Tuning a nanobody against a Flavobacteriaceae DUF559 protein

The starting design is a nanobody that sits across helices and strands of a DUF559 domain-containing protein from Flavobacteriaceae. All structures and binding effects here come from computation, not from measurement.

Target: MRNHHILPYSPAARDLSRRLRKNPTKAEIKFWNLVKSSDLNIVLRRQMPILDYVVDFYIKEVGLAIEIDGKYHDHQFLEDATRQGRIEKLGVRFMRFSNDDVLNQPFKVLDDLKCRIDELRAT

Starting nanobody: QVQLVESGGGLVQVGGSLRLSCVVSGSVSFVGTMGWYRQAPGKRREMVADITFTGNANYAGSVKGRFTISRDNAKKTSYLQMNNVKPEDTGVYYCRLLARPAYWGQGTQVTVSS

Numbering is sequential along each chain and follows no antibody scheme. Binder Val31 in CDR1 and residues 52 to 56 in CDR2 lie along the target helix carrying Phe77, Ala81, Gln84 and Glu88. Binder Asp50 forms salt bridges with target Arg93 and Arg116, while binder Tyr37, Met47 and Arg96 gather around target Glu119. From CDR3, Arg100 reaches target Asp69. Each round mutates the reference, meaning the best binder so far, initially the starting design.

Does threonine 33 to serine bring about stronger predicted binding than that of the reference? No, predicted binding weakens. In CDR1, Thr33 only grazes target Phe94 and Arg116, yet removing its methyl group leaves the nanobody without a reliable pose. Such faint contacts do not explain the loss.

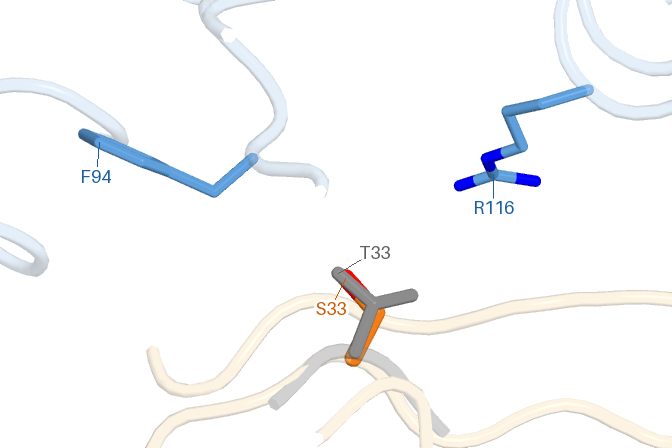
Threonine 33 to serine beside target Phe94 and Arg116, with the old side chain gray, the new one orange and target residues blue. Throughout, dashed lines are the polar contacts of just the one model drawn; a bond that most other predictions lack is treated as absent in the text.

Does combining glycine 32 to asparagine, asparagine 58 to phenylalanine and arginine 100 to leucine lose or gain affinity? It loses a great deal of predicted affinity, and its placement is uncertain. In the reference, Gly32 brushes target Gln84, Asn58 rests on target Thr123, and Arg100 pairs with target Asp69. Leucine cannot form that salt bridge, but any of the three mutations could be responsible.

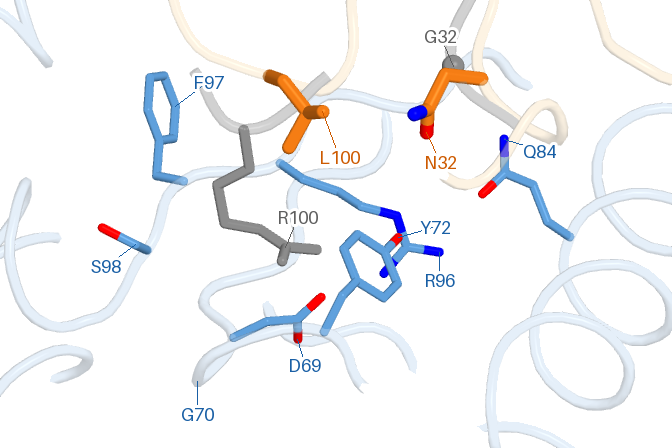
Arginine 100 to leucine and glycine 32 to asparagine, with target Asp69, Tyr72, Gln84 and Arg96.

Does valine 31 to leucine make the binder stick better to the target? Yes, it improves predicted binding. Val31 packs against target Phe77 and Ala81, with a backbone hydrogen bond to target Gln84. Leucine keeps all of this and also reaches target Asp80, so its extra length probably covers the helix face more fully. Leu31 is carried forward.

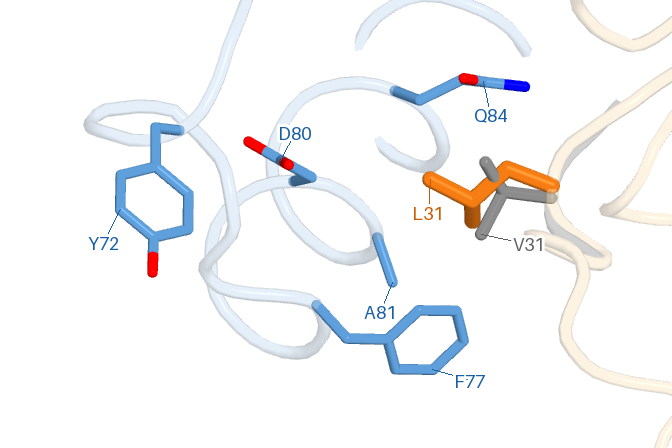
Valine 31 to leucine, with target Phe77, Asp80, Ala81 and Gln84.

Relative to the reference, does asparagine 58 to isoleucine give a tighter or a looser binder? Much tighter, by prediction. In CDR2, Asn58 lies against target Arg93 and Thr123 and hydrogen bonds to the latter. Isoleucine gives up the bond and keeps the packing. A nonpolar side chain may better suit the carbon-rich parts of these residues, and it costs less to remove from water. Ile58 joins the reference.

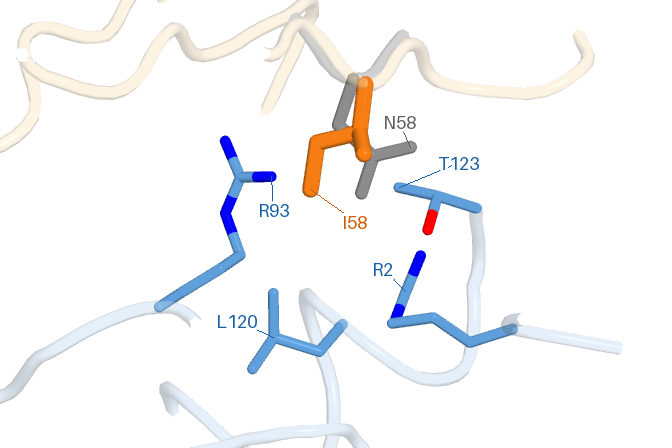
Asparagine 58 to isoleucine, with target Arg93, Leu120 and Thr123.

Is binding enhanced by aspartate 50 to isoleucine, threonine 54 to serine and isoleucine 58 to leucine together? No, predicted binding is greatly diminished, and no dependable pose emerges. Serine and leucine are modest changes where the binder meets target Glu88 and Thr123. Replacing Asp50 removes the negative charge between target Arg93 and Arg116, which makes it a plausible but unproven cause.

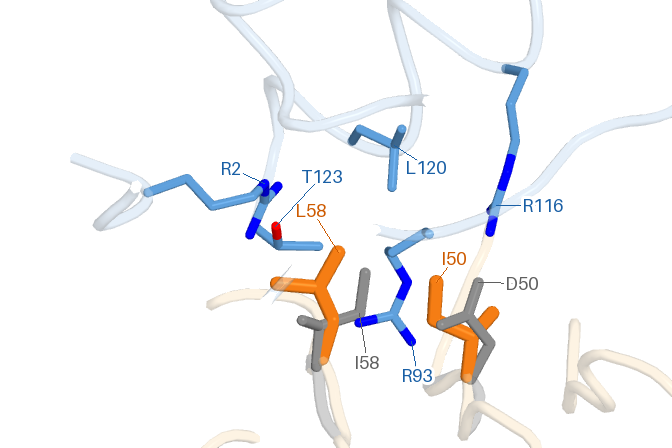
Isoleucine 58 to leucine and aspartate 50 to isoleucine, laid onto the earlier design's pose, with target Arg93, Arg116 and Thr123.

Is the combination of threonine 33 to arginine, threonine 54 to alanine and arginine 100 to tyrosine harmful or helpful? Very harmful, the prediction suggests, with no trustworthy pose. Position 33 lies near target Arg93 and Arg116, which could repel another arginine. Alanine lacks the hydroxyl that Thr54 offers target Glu88, and tyrosine lacks the charge that Arg100 offers target Asp69. These effects cannot be separated here.

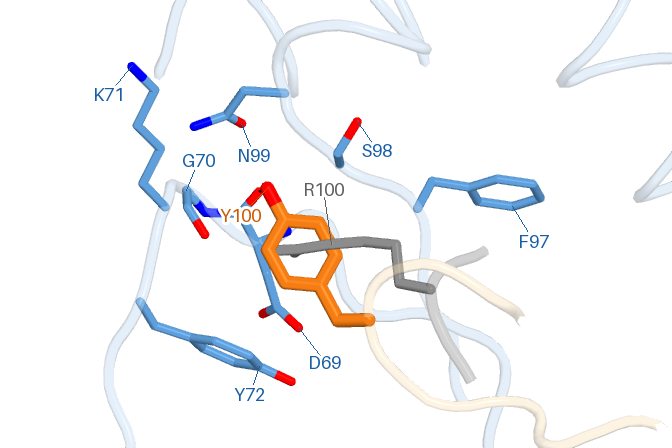
Arginine 100 to tyrosine, with target Asp69, Tyr72, Phe97 and Ser98.

Does arginine 100 to histidine, on its own, strengthen binding? No, modelled binding weakens. Arg100 forms a salt bridge with target Asp69 and packs along target Arg96, Phe97 and Ser98. The shorter, mostly neutral histidine retains only Phe97 and Ser98. Losing touch with Asp69 is a likely cost in this setting, and Arg100 stays in the reference.

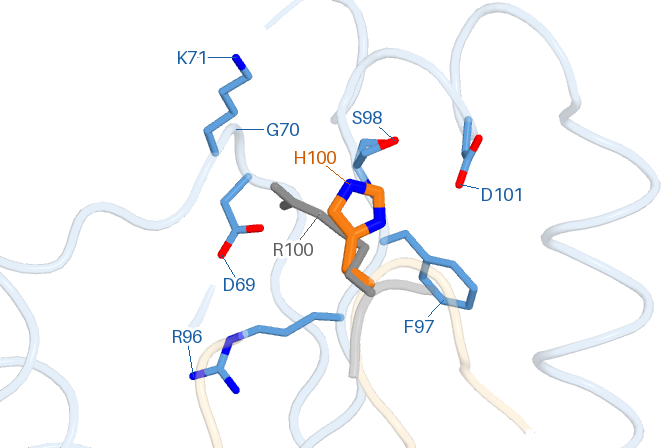
Arginine 100 to histidine, with target Asp69, Arg96, Phe97 and Ser98.

Does the threonine 52 to serine variant lose or gain affinity against the reference? It is predicted to lose heavily. In CDR2, Thr52 fits against target Glu88 and Arg93, whereas serine hardly meets either. In this background, dropping the methyl group seems to loosen the packing with nothing gained in return.

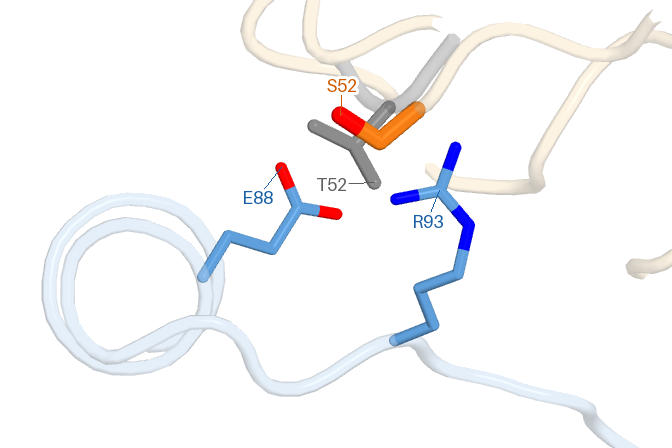
Threonine 52 to serine, with target Glu88 and Arg93.

Do serine 29 to phenylalanine, aspartate 50 to glutamate and threonine 54 to leucine make the binder stick better? No, they make predicted binding much worse. Glu50 preserves the salt bridges to target Arg93 and Arg116. However, Phe29 loses serine's contact with target Tyr72, and Leu54 stays on target Gly85 but loses the hydrogen bonds to target Glu88. Backbone bonds from binder Leu31 to target Gln84 and from binder Phe53 to target Glu88 also disappear. New hydrogen bonds form elsewhere, suggesting a shifted pose that holds the helix less well.

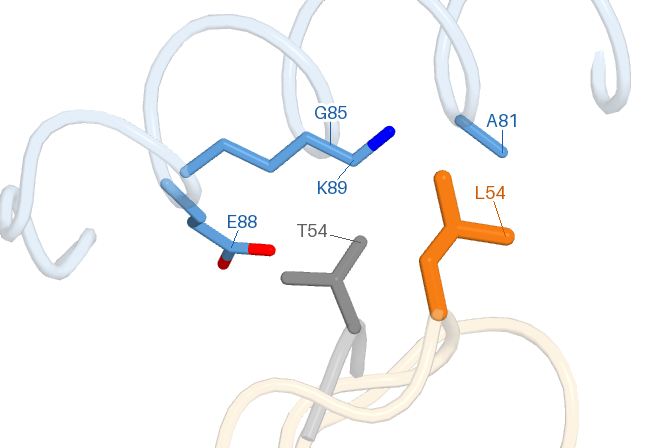
Threonine 54 to leucine, with target Ala81, Gly85, Glu88 and Lys89.

With aspartate 50 to glycine, isoleucine 58 to valine and tyrosine 59 to isoleucine, is the binder tighter or looser? Far looser in the prediction, which finds no convincing placement. Glycine offers no charge to target Arg93 and Arg116, and valine offers less surface to target Arg93 and Thr123. Tyr59 only skims that threonine in the reference. Again a loss accompanies removal of Asp50, without isolating it.

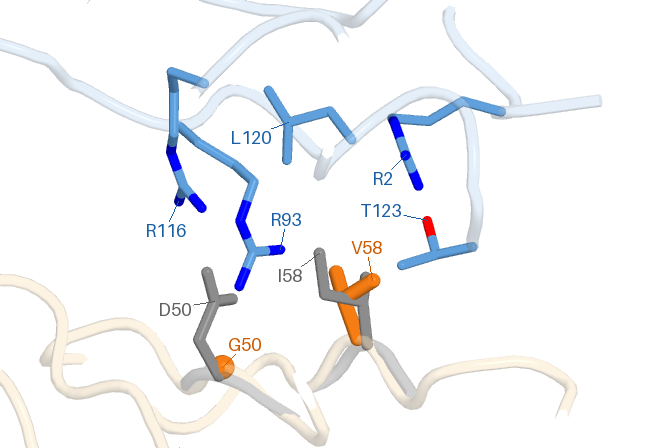
Isoleucine 58 to valine and aspartate 50 to glycine, laid onto the earlier design's pose, with target Arg93, Arg116 and Thr123.

Is binding enhanced by serine 29 to valine, threonine 52 to lysine and isoleucine 58 to tryptophan? No, computed binding is sharply diminished, and the pose is unresolved. Ser29 normally rests on target Tyr72, while Thr52 and Ile58 both pack against target Arg93. Lysine and tryptophan could crowd that arginine, and lysine could also repel it despite the nearby target Glu88.

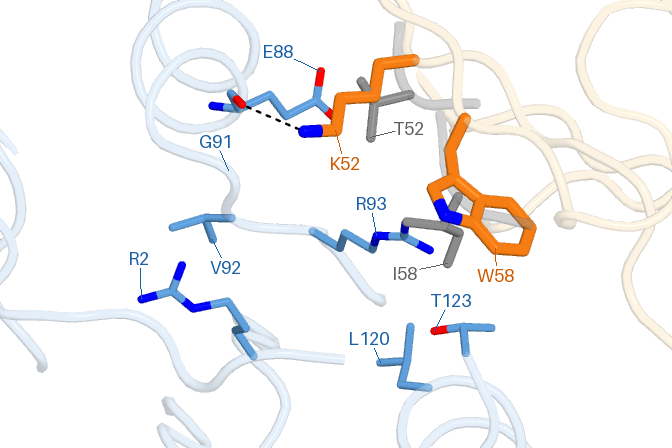
Threonine 52 to lysine and isoleucine 58 to tryptophan, with target Glu88, Arg93 and Thr123.

Are threonine 52 to tyrosine, asparagine 56 to phenylalanine and arginine 100 to tryptophan harmful or helpful as a set? Apparently very harmful to predicted binding, with no settled pose. Large rings replace Thr52 and Asn56, which sit against target Glu88 and Arg93, and Arg100, which pairs with target Asp69. Crowding and lost polar contacts are both possible explanations.

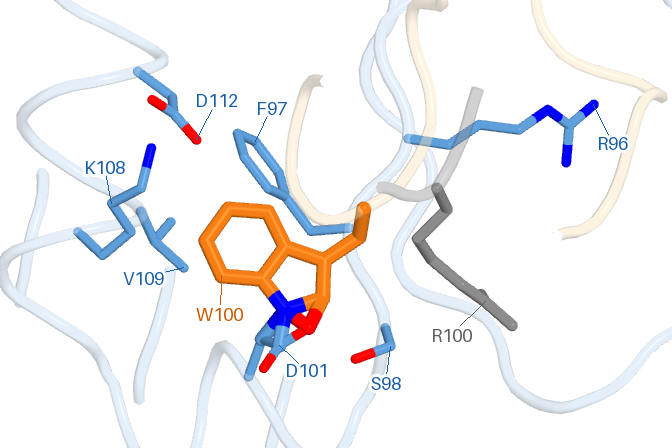
Arginine 100 to tryptophan, with target Arg96, Phe97, Ser98 and Asp101.

Does threonine 52 to histidine bring about stronger binding? No, predicted binding weakens greatly, and the nanobody cannot be placed with confidence. This mutation is made alone, so the loss belongs to position 52. The space threonine occupies against target Glu88 and Arg93 is probably too narrow for a ring, which also fits the lysine and tyrosine results.

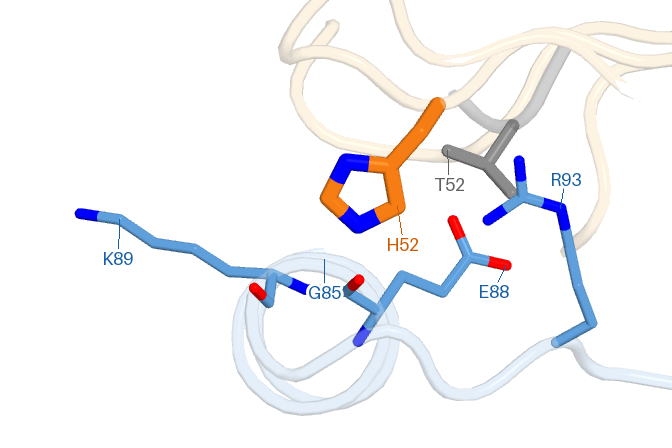
Threonine 52 to histidine, with target Gly85, Glu88, Lys89 and Arg93.

Does the binder lose or gain affinity with leucine 31 to tyrosine, isoleucine 58 to valine and arginine 96 to tyrosine? It suffers a large predicted loss and has no reliable pose. Tyrosine may be too bulky where Leu31 meets target Phe77 and Ala81, and valine trims the surface facing target Arg93. Replacing binder Arg96 in CDR3 removes a like charge near target Arg116, but also the salt bridge to target Glu119. No single cause stands out.

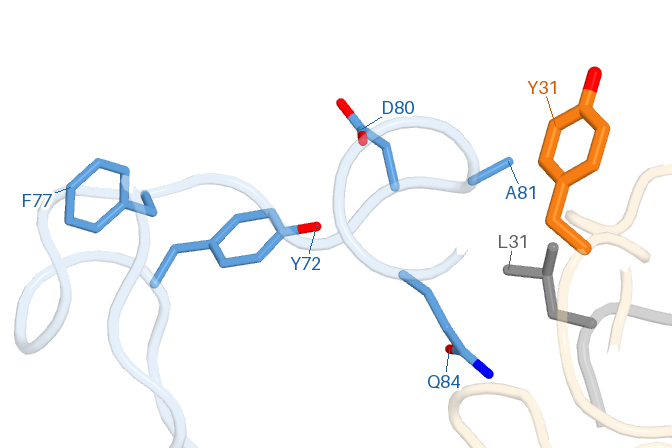
Leucine 31 to tyrosine, with target Tyr72, Phe77, Ala81 and Gln84.

Do threonine 54 to alanine, arginine 100 to histidine and proline 101 to glycine make the binder stick better? Yes, they improve predicted binding. Ala54 gives up threonine's side-chain bond to target Glu88 and its contact with target Gly85, but packs on Glu88 and keeps the backbone bond. His100 now hydrogen bonds to target Asp69 and lies along target Arg96, Phe97 and Ser98. Gly101 lightly touches target Arg96, where proline made no lasting contact.

Histidine alone missed Asp69, so a more flexible neighbor may let it settle differently, though the credit belongs to the set. All three mutations enter the reference.

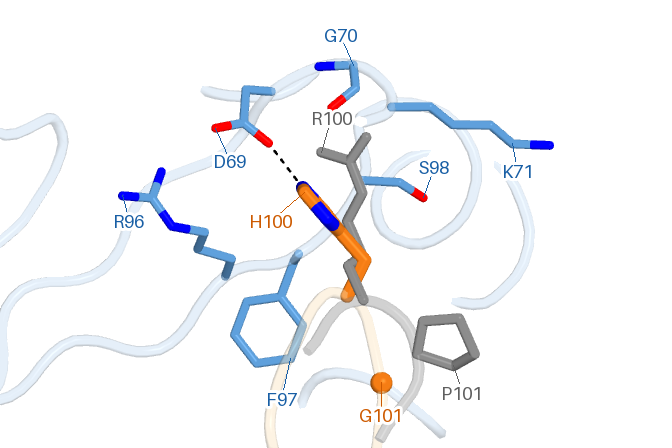
Arginine 100 to histidine and proline 101 to glycine, with target Asp69, Arg96, Phe97 and Ser98.

Is the variant with methionine 34 to isoleucine, threonine 52 to serine and alanine 99 to serine tighter or looser? Neither; predicted affinity roughly matches the reference. Position 34 stays clear of the target, and position 99 loses a faint contact with target Arg96. Ser52 trades threonine's packing for a hydrogen bond to target Glu88. It lacked that bond when tried alone, which may explain why it is tolerated here. The reference is unchanged.

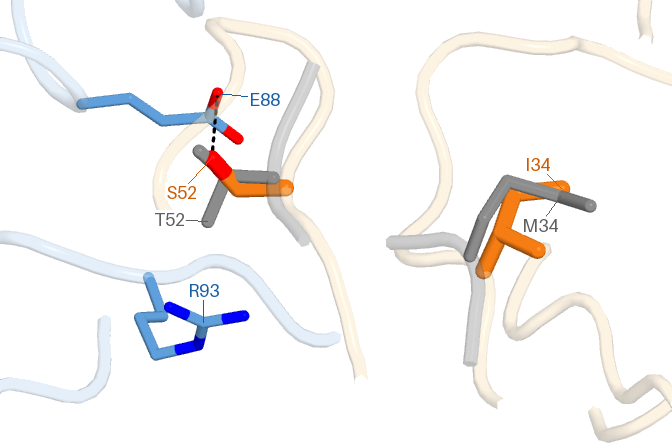
Threonine 52 to serine and methionine 34 to isoleucine, with target Glu88 and Arg93.

Is binding enhanced by phenylalanine 30 to leucine, threonine 33 to serine and alanine 102 to serine? Yes, modelled binding is enhanced. Positions 30 and 102 make no lasting target contact before or after. Ser33 hydrogen bonds to target Arg116, which threonine only grazed, and binder Thr52 gains a hydrogen bond to target Glu88. These bonds may account for the gain, but Ser33 fared worse alone in the starting design, so any benefit seems to depend on its surroundings. All three are carried forward.

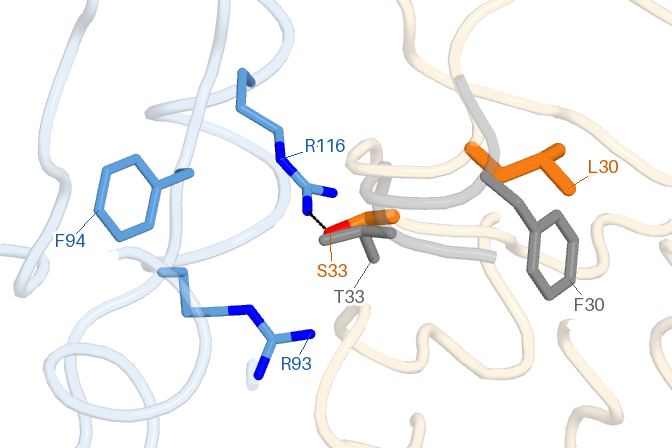
Threonine 33 to serine and phenylalanine 30 to leucine, with target Arg93, Phe94 and Arg116.

Is leucine 31 to alanine harmful or helpful? Harmful, according to the prediction. Alanine keeps the backbone bond to target Gln84 but no longer packs against target Phe77, Asp80 or Ala81. Binder Thr52 also loses its bond to target Glu88. Together with the earlier gain over valine, this suggests that leucine's reach matters, so it stays.

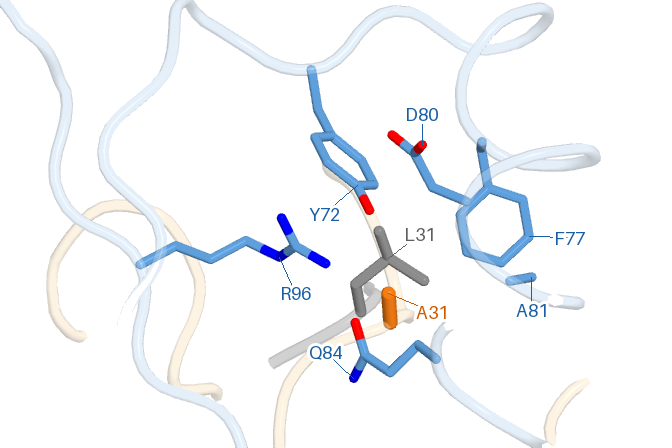
Leucine 31 to alanine, with target Phe77, Asp80, Ala81 and Gln84.

Does asparagine 56 to methionine bring about stronger binding? No; predicted binding is about level with the reference. Asn56 hydrogen bonds to the backbone of target Glu88, while methionine packs against that residue instead. Both keep their own backbone bond to target Arg93. The exchange appears roughly even, and Asn56 is retained.

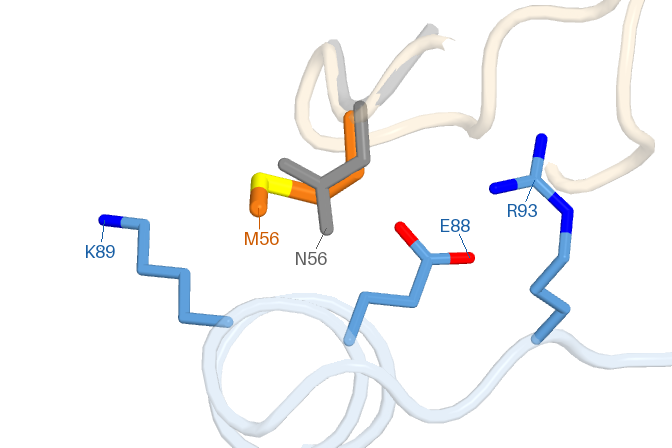
Asparagine 56 to methionine, with target Glu88, Lys89 and Arg93.

The best design overall carries Leu30, Leu31, Ser33, Ala54, Ile58, His100, Gly101 and Ser102. It is predicted to bind far better than the start, with a confidently modelled interface.

Final nanobody: QVQLVESGGGLVQVGGSLRLSCVVSGSVSLLGSMGWYRQAPGKRREMVADITFAGNAIYAGSVKGRFTISRDNAKKTSYLQMNNVKPEDTGVYYCRLLAHGSYWGQGTQVTVSS

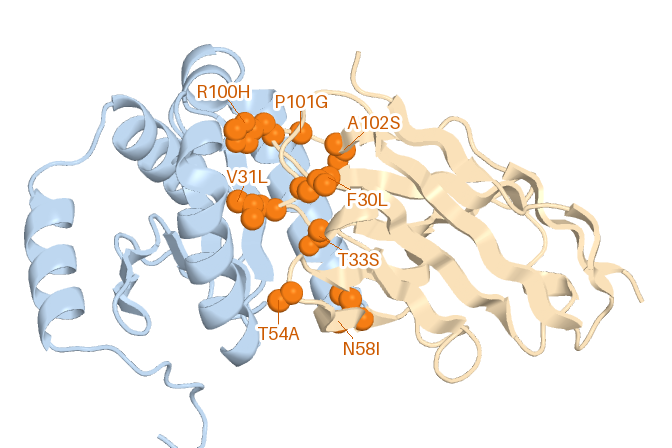
The whole final complex, with the target pale blue, the binder pale orange and side chains that differ from the start as orange spheres.

For this target, the predictions favor medium-sized nonpolar side chains at two binder positions: leucine at 31 against target Phe77 and Ala81, and isoleucine at 58 against target Arg93 and Thr123. Between them, they favor a compact CDR2 whose backbone bonds to target Glu88, with threonine at 52 and a small residue at 54. Position 56 accepts asparagine or methionine.

The favored designs also keep binder Asp50 between target Arg93 and Arg116, and binder Tyr37, Met47 and Arg96 around target Glu119, though none is tested alone. Position 100 appears to need a polar link to target Asp69, from arginine or a well-placed histidine. The predictions argue against bulk at 52, alanine at 31 and combinations that remove the charge at 50. Ser33, Ser52 and His100 each fare worse alone than in a later combination, so they are best judged alongside their neighbors.